Biochemist: What surface does this nanobody cover on its target, a bacterial helix-turn-helix type 11 domain-containing protein?

The target sequence: MTRRSQRAFFRKIYLAWLIDNGRHNLRTLQEKTGMPRRTLQDSLKDLEDIGIRCIFEQSNGERNNCGLYRVMDWGPIRRSWVRSNLLLLKEELEQ

The starting binder: QVQLVESGGGLVQAGGSLKVSCAASGRTISEYRFAWFRQAPGKEREFVSGITTVRKTHYADSVKGRFTISRDNTKNTVSLQMDSLKPEDTAVYYCAAIKAIFNSIRDPDNYAYWGQGTQVTVSS

Computed backbone of the complex, before any changes:
């Protein structure tokens, strides 16, 4: 795995961690990550490629901007490893 | 929301030292990356130094080995120790803060919060 590919993989892991450990919609994820909107939307779709199932849960009875992302399944990714290695991930990902 | 107030600027002789500080108010600084930028008269604002949430440090080539950035999350301060100062270091020094972590710490356009600046003047 190249360094560019590893950083892209770690970015997806960290994105999933943010979602799993906070209350986030697209706007708040943009604020936390600094990713352009389209790049962020693509990265959320691409979580499926590494086995992470992530959905957007719309609030019942609400029309606009009401809803939060939720990680349904971490797939092959050990959540406990991510928790134990958050500083390493941040160190690699913070530019 | 974060408000930033710089202090510690002043007049210093070439070869001297000065420490500038940035106080963040209203929130803990643990979630933010911080940087110092500077702007000399007639020049564009330029990156000086930055420090991440995990204390990884960044320096412009022109200040490496002379300047040291640090942060104290309990006091909500970010400091820049400036040693071996040169007349070329004369500028207004700005503290800036950003919460986003995937974009460059070096690009001023990525920063949402800025202080008003503190003047550093290095005389011959």
């Amino acid at each position: 795995m190249t360094r560019r590919s590893q950083r892209a993989f770690f970015r997806k892991i960290y994105l999933a961690w943010l979602i799993d450990n906070g209350r986030h919609n697209l706007r708040t994820l943009q604020e936390k990550t600094g990713m352009p909107r389209r790049t962020l939307q693509d990265s959320l779709k691409d979580l499926e490629d590494i086995g992470i199932r992530c959905i957007f849960e719309q609030s019942n009875g609400e029309r606009n901007n009401c809803g939060l992302y939720r990680v349904m399944d971490w797939g092959p990714i050990r959540r406990s490893w991510v928790r134990s290695n958050l500083l390493l991930l941040k160190e690699e990902l913070e530019q | 929301q974060v408000q930033l107030v710089e202090s510690g600027g002043g007049l210093v002789q070439a070869g001297g030292s000065l420490k500038v500080s940035c106080a963040a108010s209203g929130r803990t600084i643990s979630e933010y990356r911080f940087a110092w930028f500077r702007q000399a008269p007639g020049k564009e604002r330029e990156f000086v130094s930055g420090i991440t949430t995990v204390r990884k440090t960044h320096y412009a080539d022109s200040v490496k080995g002379r300047f040291t950035i640090s942060r104290d999350n309990t006091k909500n301060t970010v400091s820049l120790q400036m040693d071996s100062l040169k007349p070329e270091d004369t500028a207004v020094y700005y503290c800036a803060a950003i919460k986003a972590i995937f974009n460059s710490i070096r690009d001023p356009d990525n920063y949402a919060y800025w202080g008003q600046g503190t003047q550093v003047t290095v005389s011959s």

Structural biologist: It covers the helix bearing the target's Arg11 and Tyr14, the helix end and loop from Lys32 to Met35, and the C-terminal stretch from Lys90 to Gln95. Numbering is sequential along each chain, without an antibody scheme. Every structure here, and every gain, loss or tie, is a computational estimate rather than a measurement.

Biochemist: Call the best design so far the template. Could F102S with S104V, both in CDR3, cost it some grip?

Structural biologist: Yes, the predicted grip loosens drastically, and no reliable pose emerges. Binder Phe102 nestles among the target's Arg11, Tyr14, Thr33, Met35 and Leu93, while Ser104 only grazes target Gln95. Losing the ring is the likelier cause, though the substitutions come together.

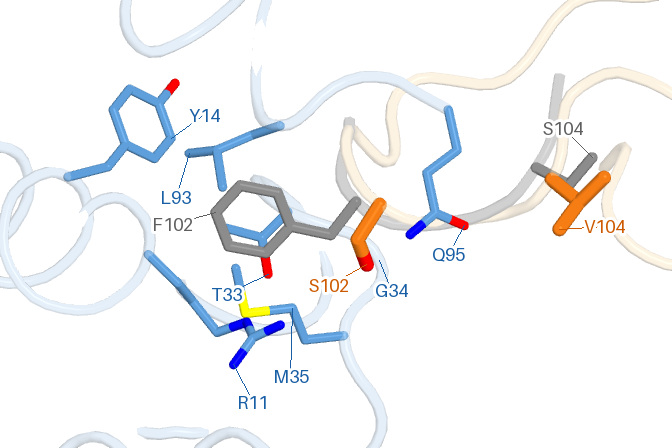
F102S and S104V near target Arg11, Tyr14, Met35 and Gln95, with old side chains gray, new ones orange and target residues blue. These views use one predicted model apiece and draw its polar contacts as dashes; only those that persist from model to model count as bonds in the text.

Biochemist: Imagine a variant differing only by F102Q. How would its affinity compare?

Structural biologist: Far lower, by prediction, again without a dependable pose. This isolates Phe102: a flexible, polar glutamine presumably cannot replace a flat hydrophobic ring in that pocket.

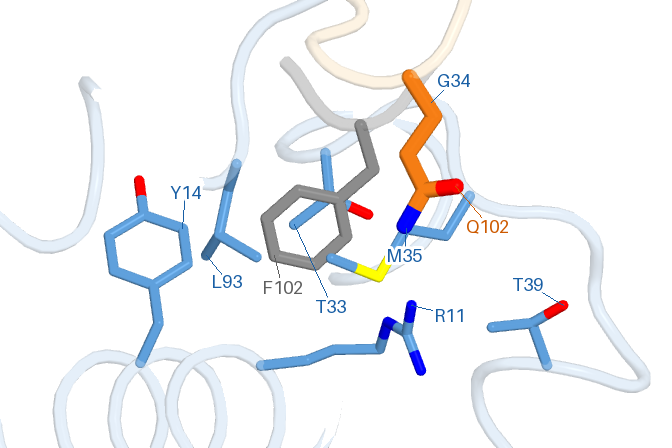
F102Q among target Arg11, Tyr14, Met35 and Leu93.

Biochemist: Would R33L in CDR1 strengthen the grip?

Structural biologist: No, it sharply weakens predicted binding, leaving the placement uncertain. Binder Arg33 lies against target Glu94, and leucine probably lacks the reach and positive charge that suit this acidic spot.

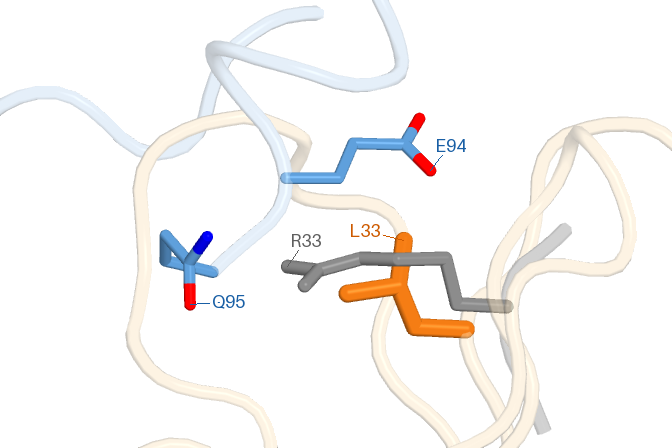
R33L beside target Glu94 and Gln95.

Biochemist: Does K99F in CDR3 reduce binding?

Structural biologist: No, predicted binding increases. Binder Lys99 sits close to target Lys32, positive against positive. Phenylalanine likely relieves that repulsion, and it rests against the target's Glu31 and Lys32. The binder's own Glu31 also gains a backbone hydrogen bond to Lys32, and its Val54 reaches target Leu87. This variant becomes the template.

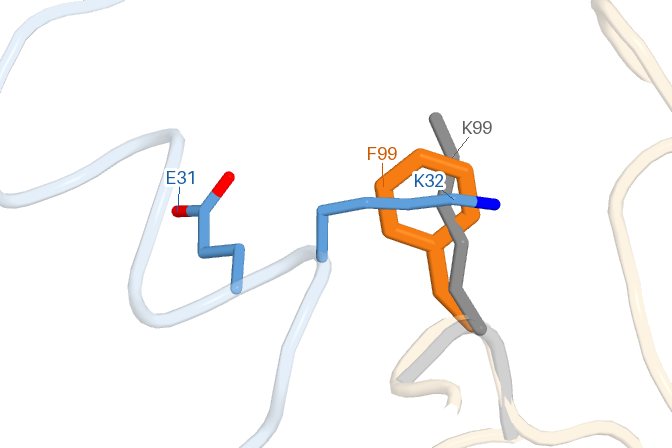
K99F beside target Glu31 and Lys32.

Biochemist: Could V54Y in CDR2 loosen the hold?

Structural biologist: Yes, greatly, in the model, which finds no convincing arrangement. Binder Val54 fits against the target's Leu87, Lys90 and Glu91, where tyrosine may simply be too bulky.

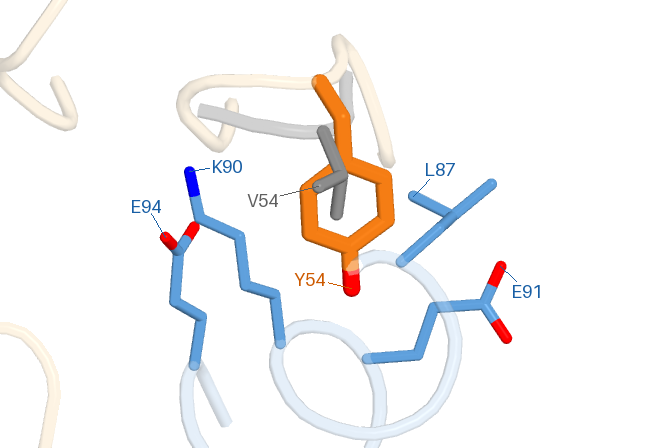
V54Y near target Leu87, Lys90 and Glu91.

Biochemist: Picture the template with A100S and S104R. How does affinity compare?

Structural biologist: It is predicted to be lower. Before and after, binder position 100 skims the target from Glu31 to Gly34, and position 104 skims Gln95. These contacts don't explain the loss.

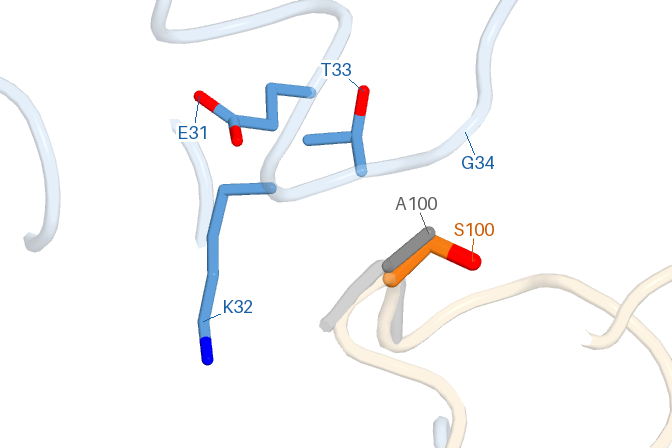
A100S alongside target Glu31, Lys32, Thr33 and Gly34.

Biochemist: Would T52N in CDR2 tighten the grip?

Structural biologist: No, the modelled grip weakens. Binder Thr52 hydrogen-bonds to target Glu94, whereas asparagine keeps the contact without the bond. That may contribute, despite a new hydrogen bond from binder Lys56 to the target's Glu91 backbone and added contact between binder Ile101 and target Lys32.

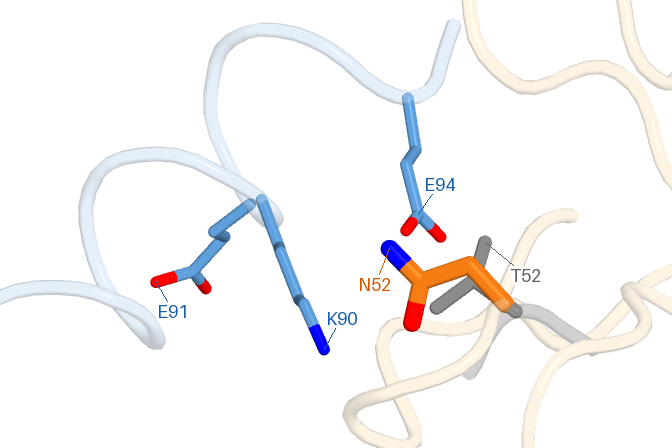
T52N near target Lys90, Glu91 and Glu94.

Biochemist: Do T53Y and S104H together reduce binding?

Structural biologist: Yes, predicted binding falls steeply, with no trustworthy pose. Binder Thr53 holds target Glu94 through backbone and side-chain hydrogen bonds, which a large ring could disrupt. Ser104 has little contact to lose, but histidine may share the blame.

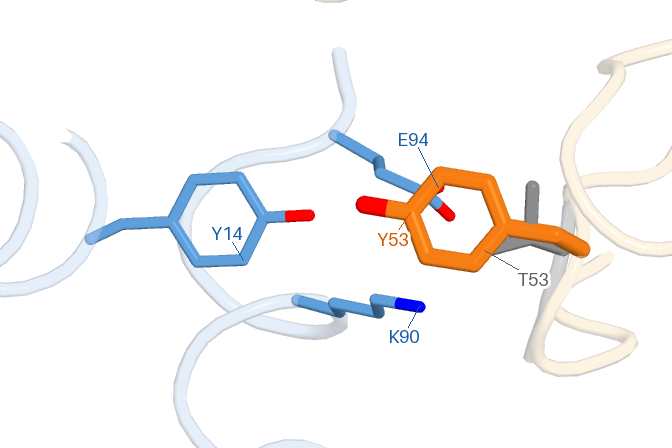
T53Y near target Tyr14, Lys90 and Glu94, with the variant laid onto the earlier design's pose.

Biochemist: Could E31A, T53I, F99I and I101T cost the binder some grip?

Structural biologist: Yes, a great deal in the prediction, and the pose becomes unreliable. Alanine cannot keep binder Glu31's salt bridge to target Lys32, nor isoleucine Thr53's side-chain bond to Glu94. The ring at 99 goes too, and Ile101, which leans on target Tyr14 and Glu94, turns polar. No single cause stands out.

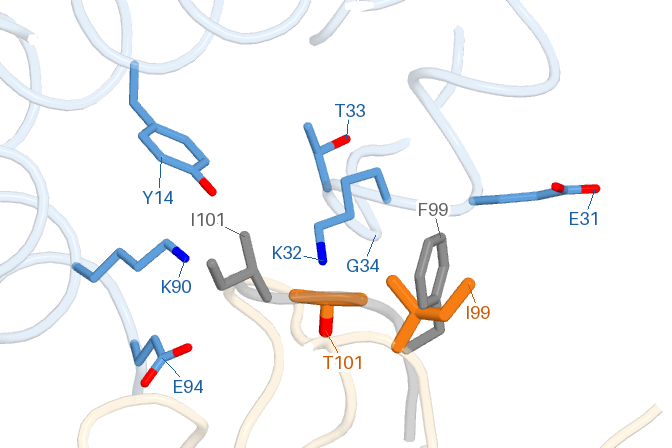
I101T and F99I near target Tyr14, Glu31, Lys32 and Glu94, with the variant laid onto the earlier design's pose.

Biochemist: Suppose we make E31D, F34M, F99K and N103G. What happens to affinity?

Structural biologist: Computed affinity is much lower, and no clear binding mode appears. Lys99 could revive the repulsion with target Lys32, while aspartate shortens that residue's salt-bridge partner. Binder Asn103 gives up a side chain touching target Gly34, and Phe34 has no lasting target contact. Their effects cannot be separated.

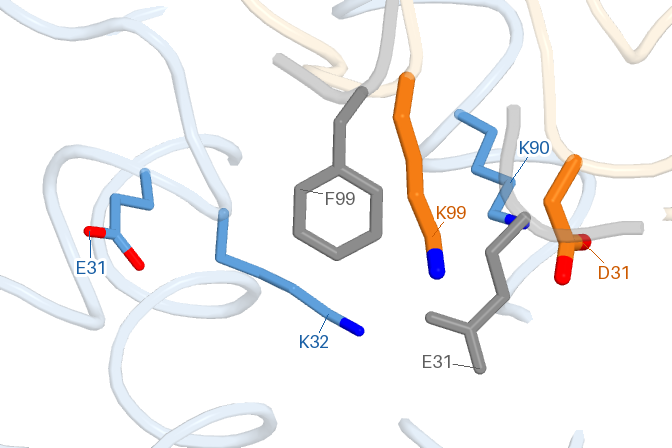
F99K and E31D near target Glu31, Lys32 and Lys90.

Biochemist: Would E31F alone strengthen binding?

Structural biologist: No, it weakens the predicted grip. Binder Glu31 makes a salt bridge and a backbone hydrogen bond with target Lys32, which phenylalanine merely brushes. That lysine seems to favor a ring from position 99 but an acid from position 31.

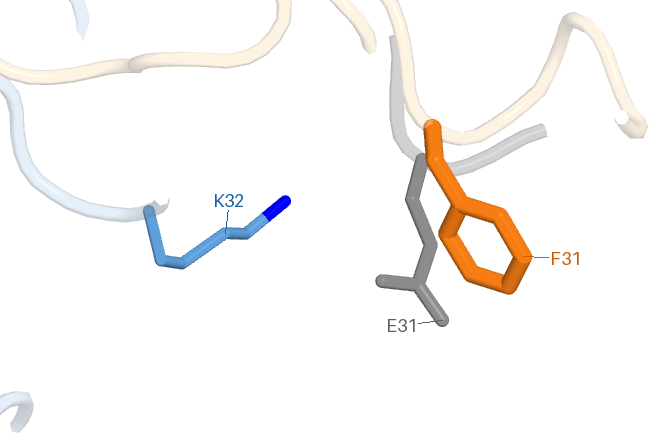
E31F beside target Lys32.

Biochemist: Does I101V with D109N, both in CDR3, reduce binding?

Structural biologist: No, modelled binding increases. Valine keeps isoleucine's contacts with target Tyr14 and Glu94 and its backbone bond to Lys32, and now also settles against Lys32 and Leu93. Binder Glu31 loses its backbone bond, and position 109 stays off the interface. The smaller side chain may fit better, but removing the charge at 109 could matter too. Both substitutions enter the template.

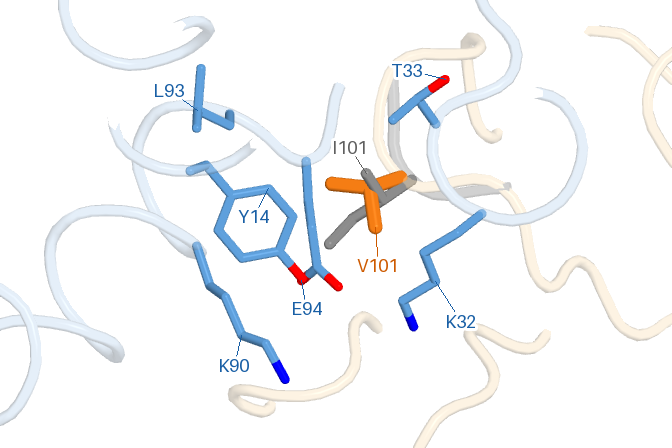
I101V among target Tyr14, Lys32, Leu93 and Glu94.

Biochemist: Could T53N, K56N, H58T and S104Y loosen the grip?

Structural biologist: Yes, severely, by prediction, with no credible docking. Binder Lys56 only grazes target Glu91, as His58 and Ser104 do Gln95. Thr53, bonded to Glu94, has most to lose, though that is only a suspicion.

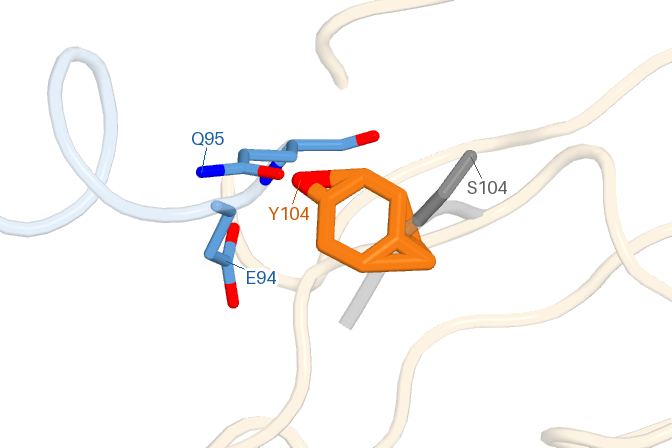
S104Y near target Glu94 and Gln95, with the variant laid onto the earlier design's pose.

Biochemist: Imagine T28D, K56L, H58Y and N103L together. How would affinity compare?

Structural biologist: Predicted affinity is higher. Binder Leu56 and Tyr58 turn glancing touches into firm contact with target Glu91 and Gln95, respectively. Leu103 stays against target Gly34 without asparagine's hydrogen bond, and position 28 remains away from the target.

Elsewhere, binder Arg33 gains a hydrogen bond to the Glu94 backbone, Val54 leaves Glu91, and Thr52 loses its bond to Glu94, so that bond seems dispensable here. Fuller packing plausibly explains the gain, though no substitution earns individual credit. All four join the template.

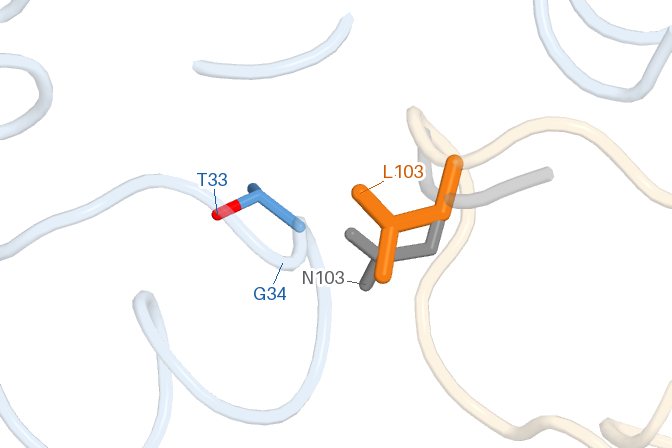
N103L beside target Thr33 and Gly34.

Biochemist: Would S104R by itself strengthen the hold?

Structural biologist: No, predicted binding stays roughly level. Where serine grazes target Gln95, arginine reaches target Arg7, adding contact but pairing like charges, which may cancel out. Binder Phe102 gains a backbone bond to Arg7, while Val101 loses touch with Leu93. This hints that A100S causes the earlier pair's loss, although the templates differ. Ser104 stays.

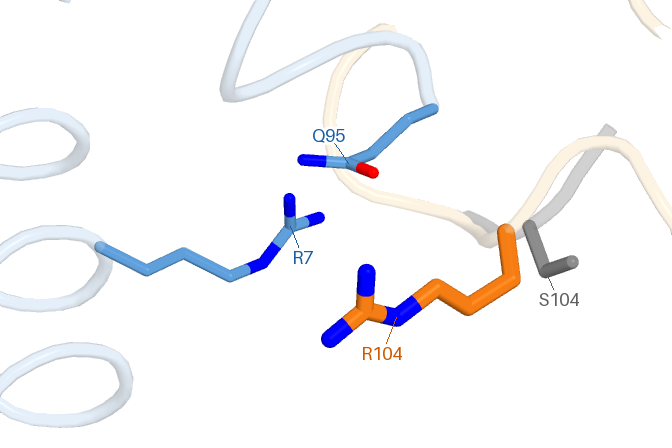
S104R near target Arg7 and Gln95.

Biochemist: Does F99Y reduce binding?

Structural biologist: No, binding holds about steady in the model. Either ring lies against the target's Glu31 and Lys32, and the hydroxyl apparently adds little. The template keeps Phe99.

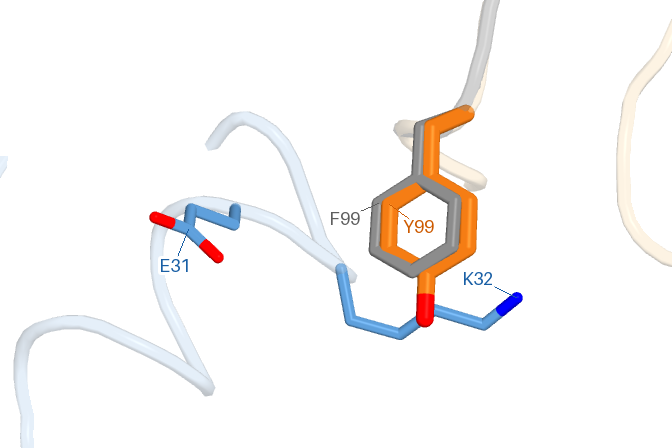
F99Y beside target Glu31 and Lys32.

Biochemist: Could Y58R with L103M cost some grip?

Structural biologist: Yes, the predicted loss is large. Methionine preserves leucine's contact with target Gly34, but arginine only skims Glu94 and Gln95, whereas binder Tyr58 rests firmly on Gln95. That points toward position 58 without proving it.

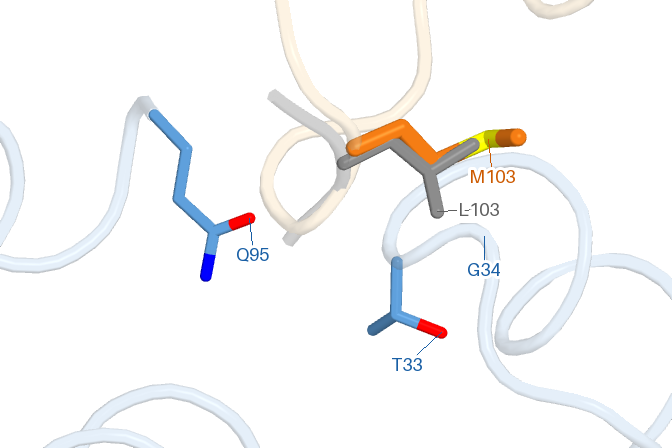
L103M near target Thr33, Gly34 and Gln95.

Biochemist: Take a version with V54N, Y58K, S104A and I105V. How does affinity compare?

Structural biologist: It is computed to be far lower. Binder position 54 keeps target Leu87 but loses Lys90. Valine at 105 only brushes Glu94 and Gln95, giving up isoleucine's close contact and backbone bond with Gln95, while Lys58 and Ala104 keep their predecessors' contacts. Binder Thr53 also loses its backbone bond to Glu94, though Ala100 gains contact with target Thr33. The hold on the target's C-terminus seems to fray in several places.

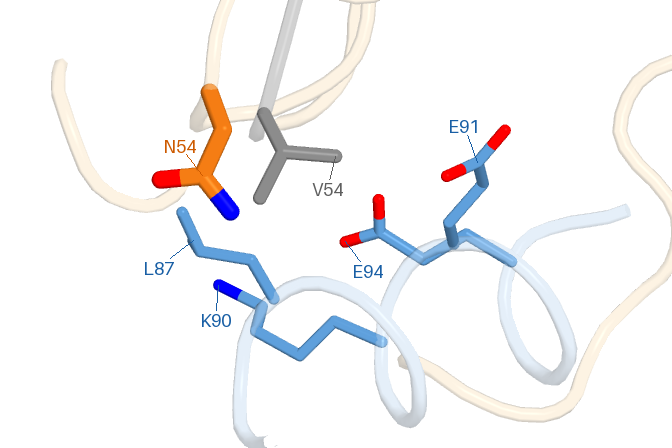
V54N near target Leu87, Lys90, Glu91 and Glu94.

Biochemist: Would T53K, L56N, A100Q and F102W strengthen binding?

Structural biologist: No, predicted binding weakens drastically, and the pose is unresolved. Binder Thr53's bonds to target Glu94 and Leu56's contact with Glu91 are at stake. Glutamine adds bulk beside the target's loop, and tryptophan may overfill Phe102's pocket. Any of these could be responsible.

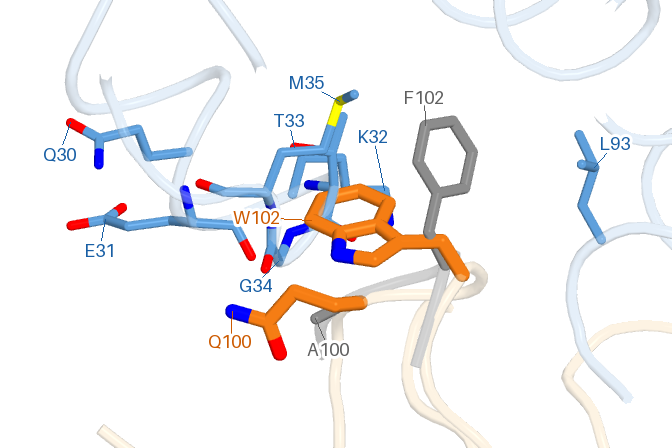
F102W and A100Q near target Lys32, Thr33, Met35 and Leu93, with the variant laid onto the earlier design's pose.

Biochemist: Which design comes out best overall?

Structural biologist: The one carrying T28D, K56L, H58Y, K99F, I101V, N103L and D109N. It is predicted to bind far better than the start, with a confidently modelled interface.

Its sequence: QVQLVESGGGLVQAGGSLKVSCAASGRDISEYRFAWFRQAPGKEREFVSGITTVRLTYYADSVKGRFTISRDNTKNTVSLQMDSLKPEDTAVYYCAAIFAVFLSIRDPNNYAYWGQGTQVTVSS

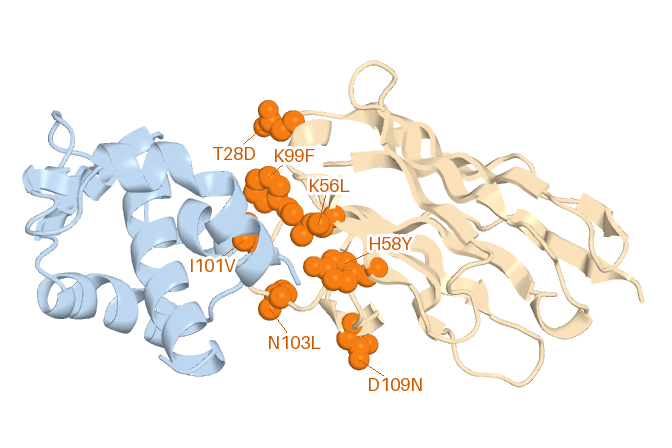
The whole final complex, with the target pale blue, the binder pale orange and side chains that differ from the start as orange spheres.

Biochemist: So what does this target want from a binder?

Structural biologist: The predictions favor Phe102 in the pocket formed by the target's Arg11, Tyr14, Thr33, Met35 and Leu93, with a branched hydrophobic residue beside it at 101. The backbones of those two binder residues bond to target Thr33 and Lys32, respectively. Lys32 also favors an acid at binder position 31 and phenylalanine or tyrosine at 99.

At the target's C-terminus, they favor Arg33, Thr52 and Thr53 around Glu94, a compact Val54 against Leu87 and Lys90, and Leu56 against Glu91. Tyr58 and Ile105 hold Gln95, while Leu103 covers Gly34 in the target's loop. Support for 53, 56, 58, 101, 103 and 105 comes only from combined substitutions.

They argue against a polar side chain at 102, lysine at 99, leucine at 33, asparagine at 52, and a large ring at 31 or 54. Every variant replacing Thr53 also fares much worse in the predictions, so it is safest left alone.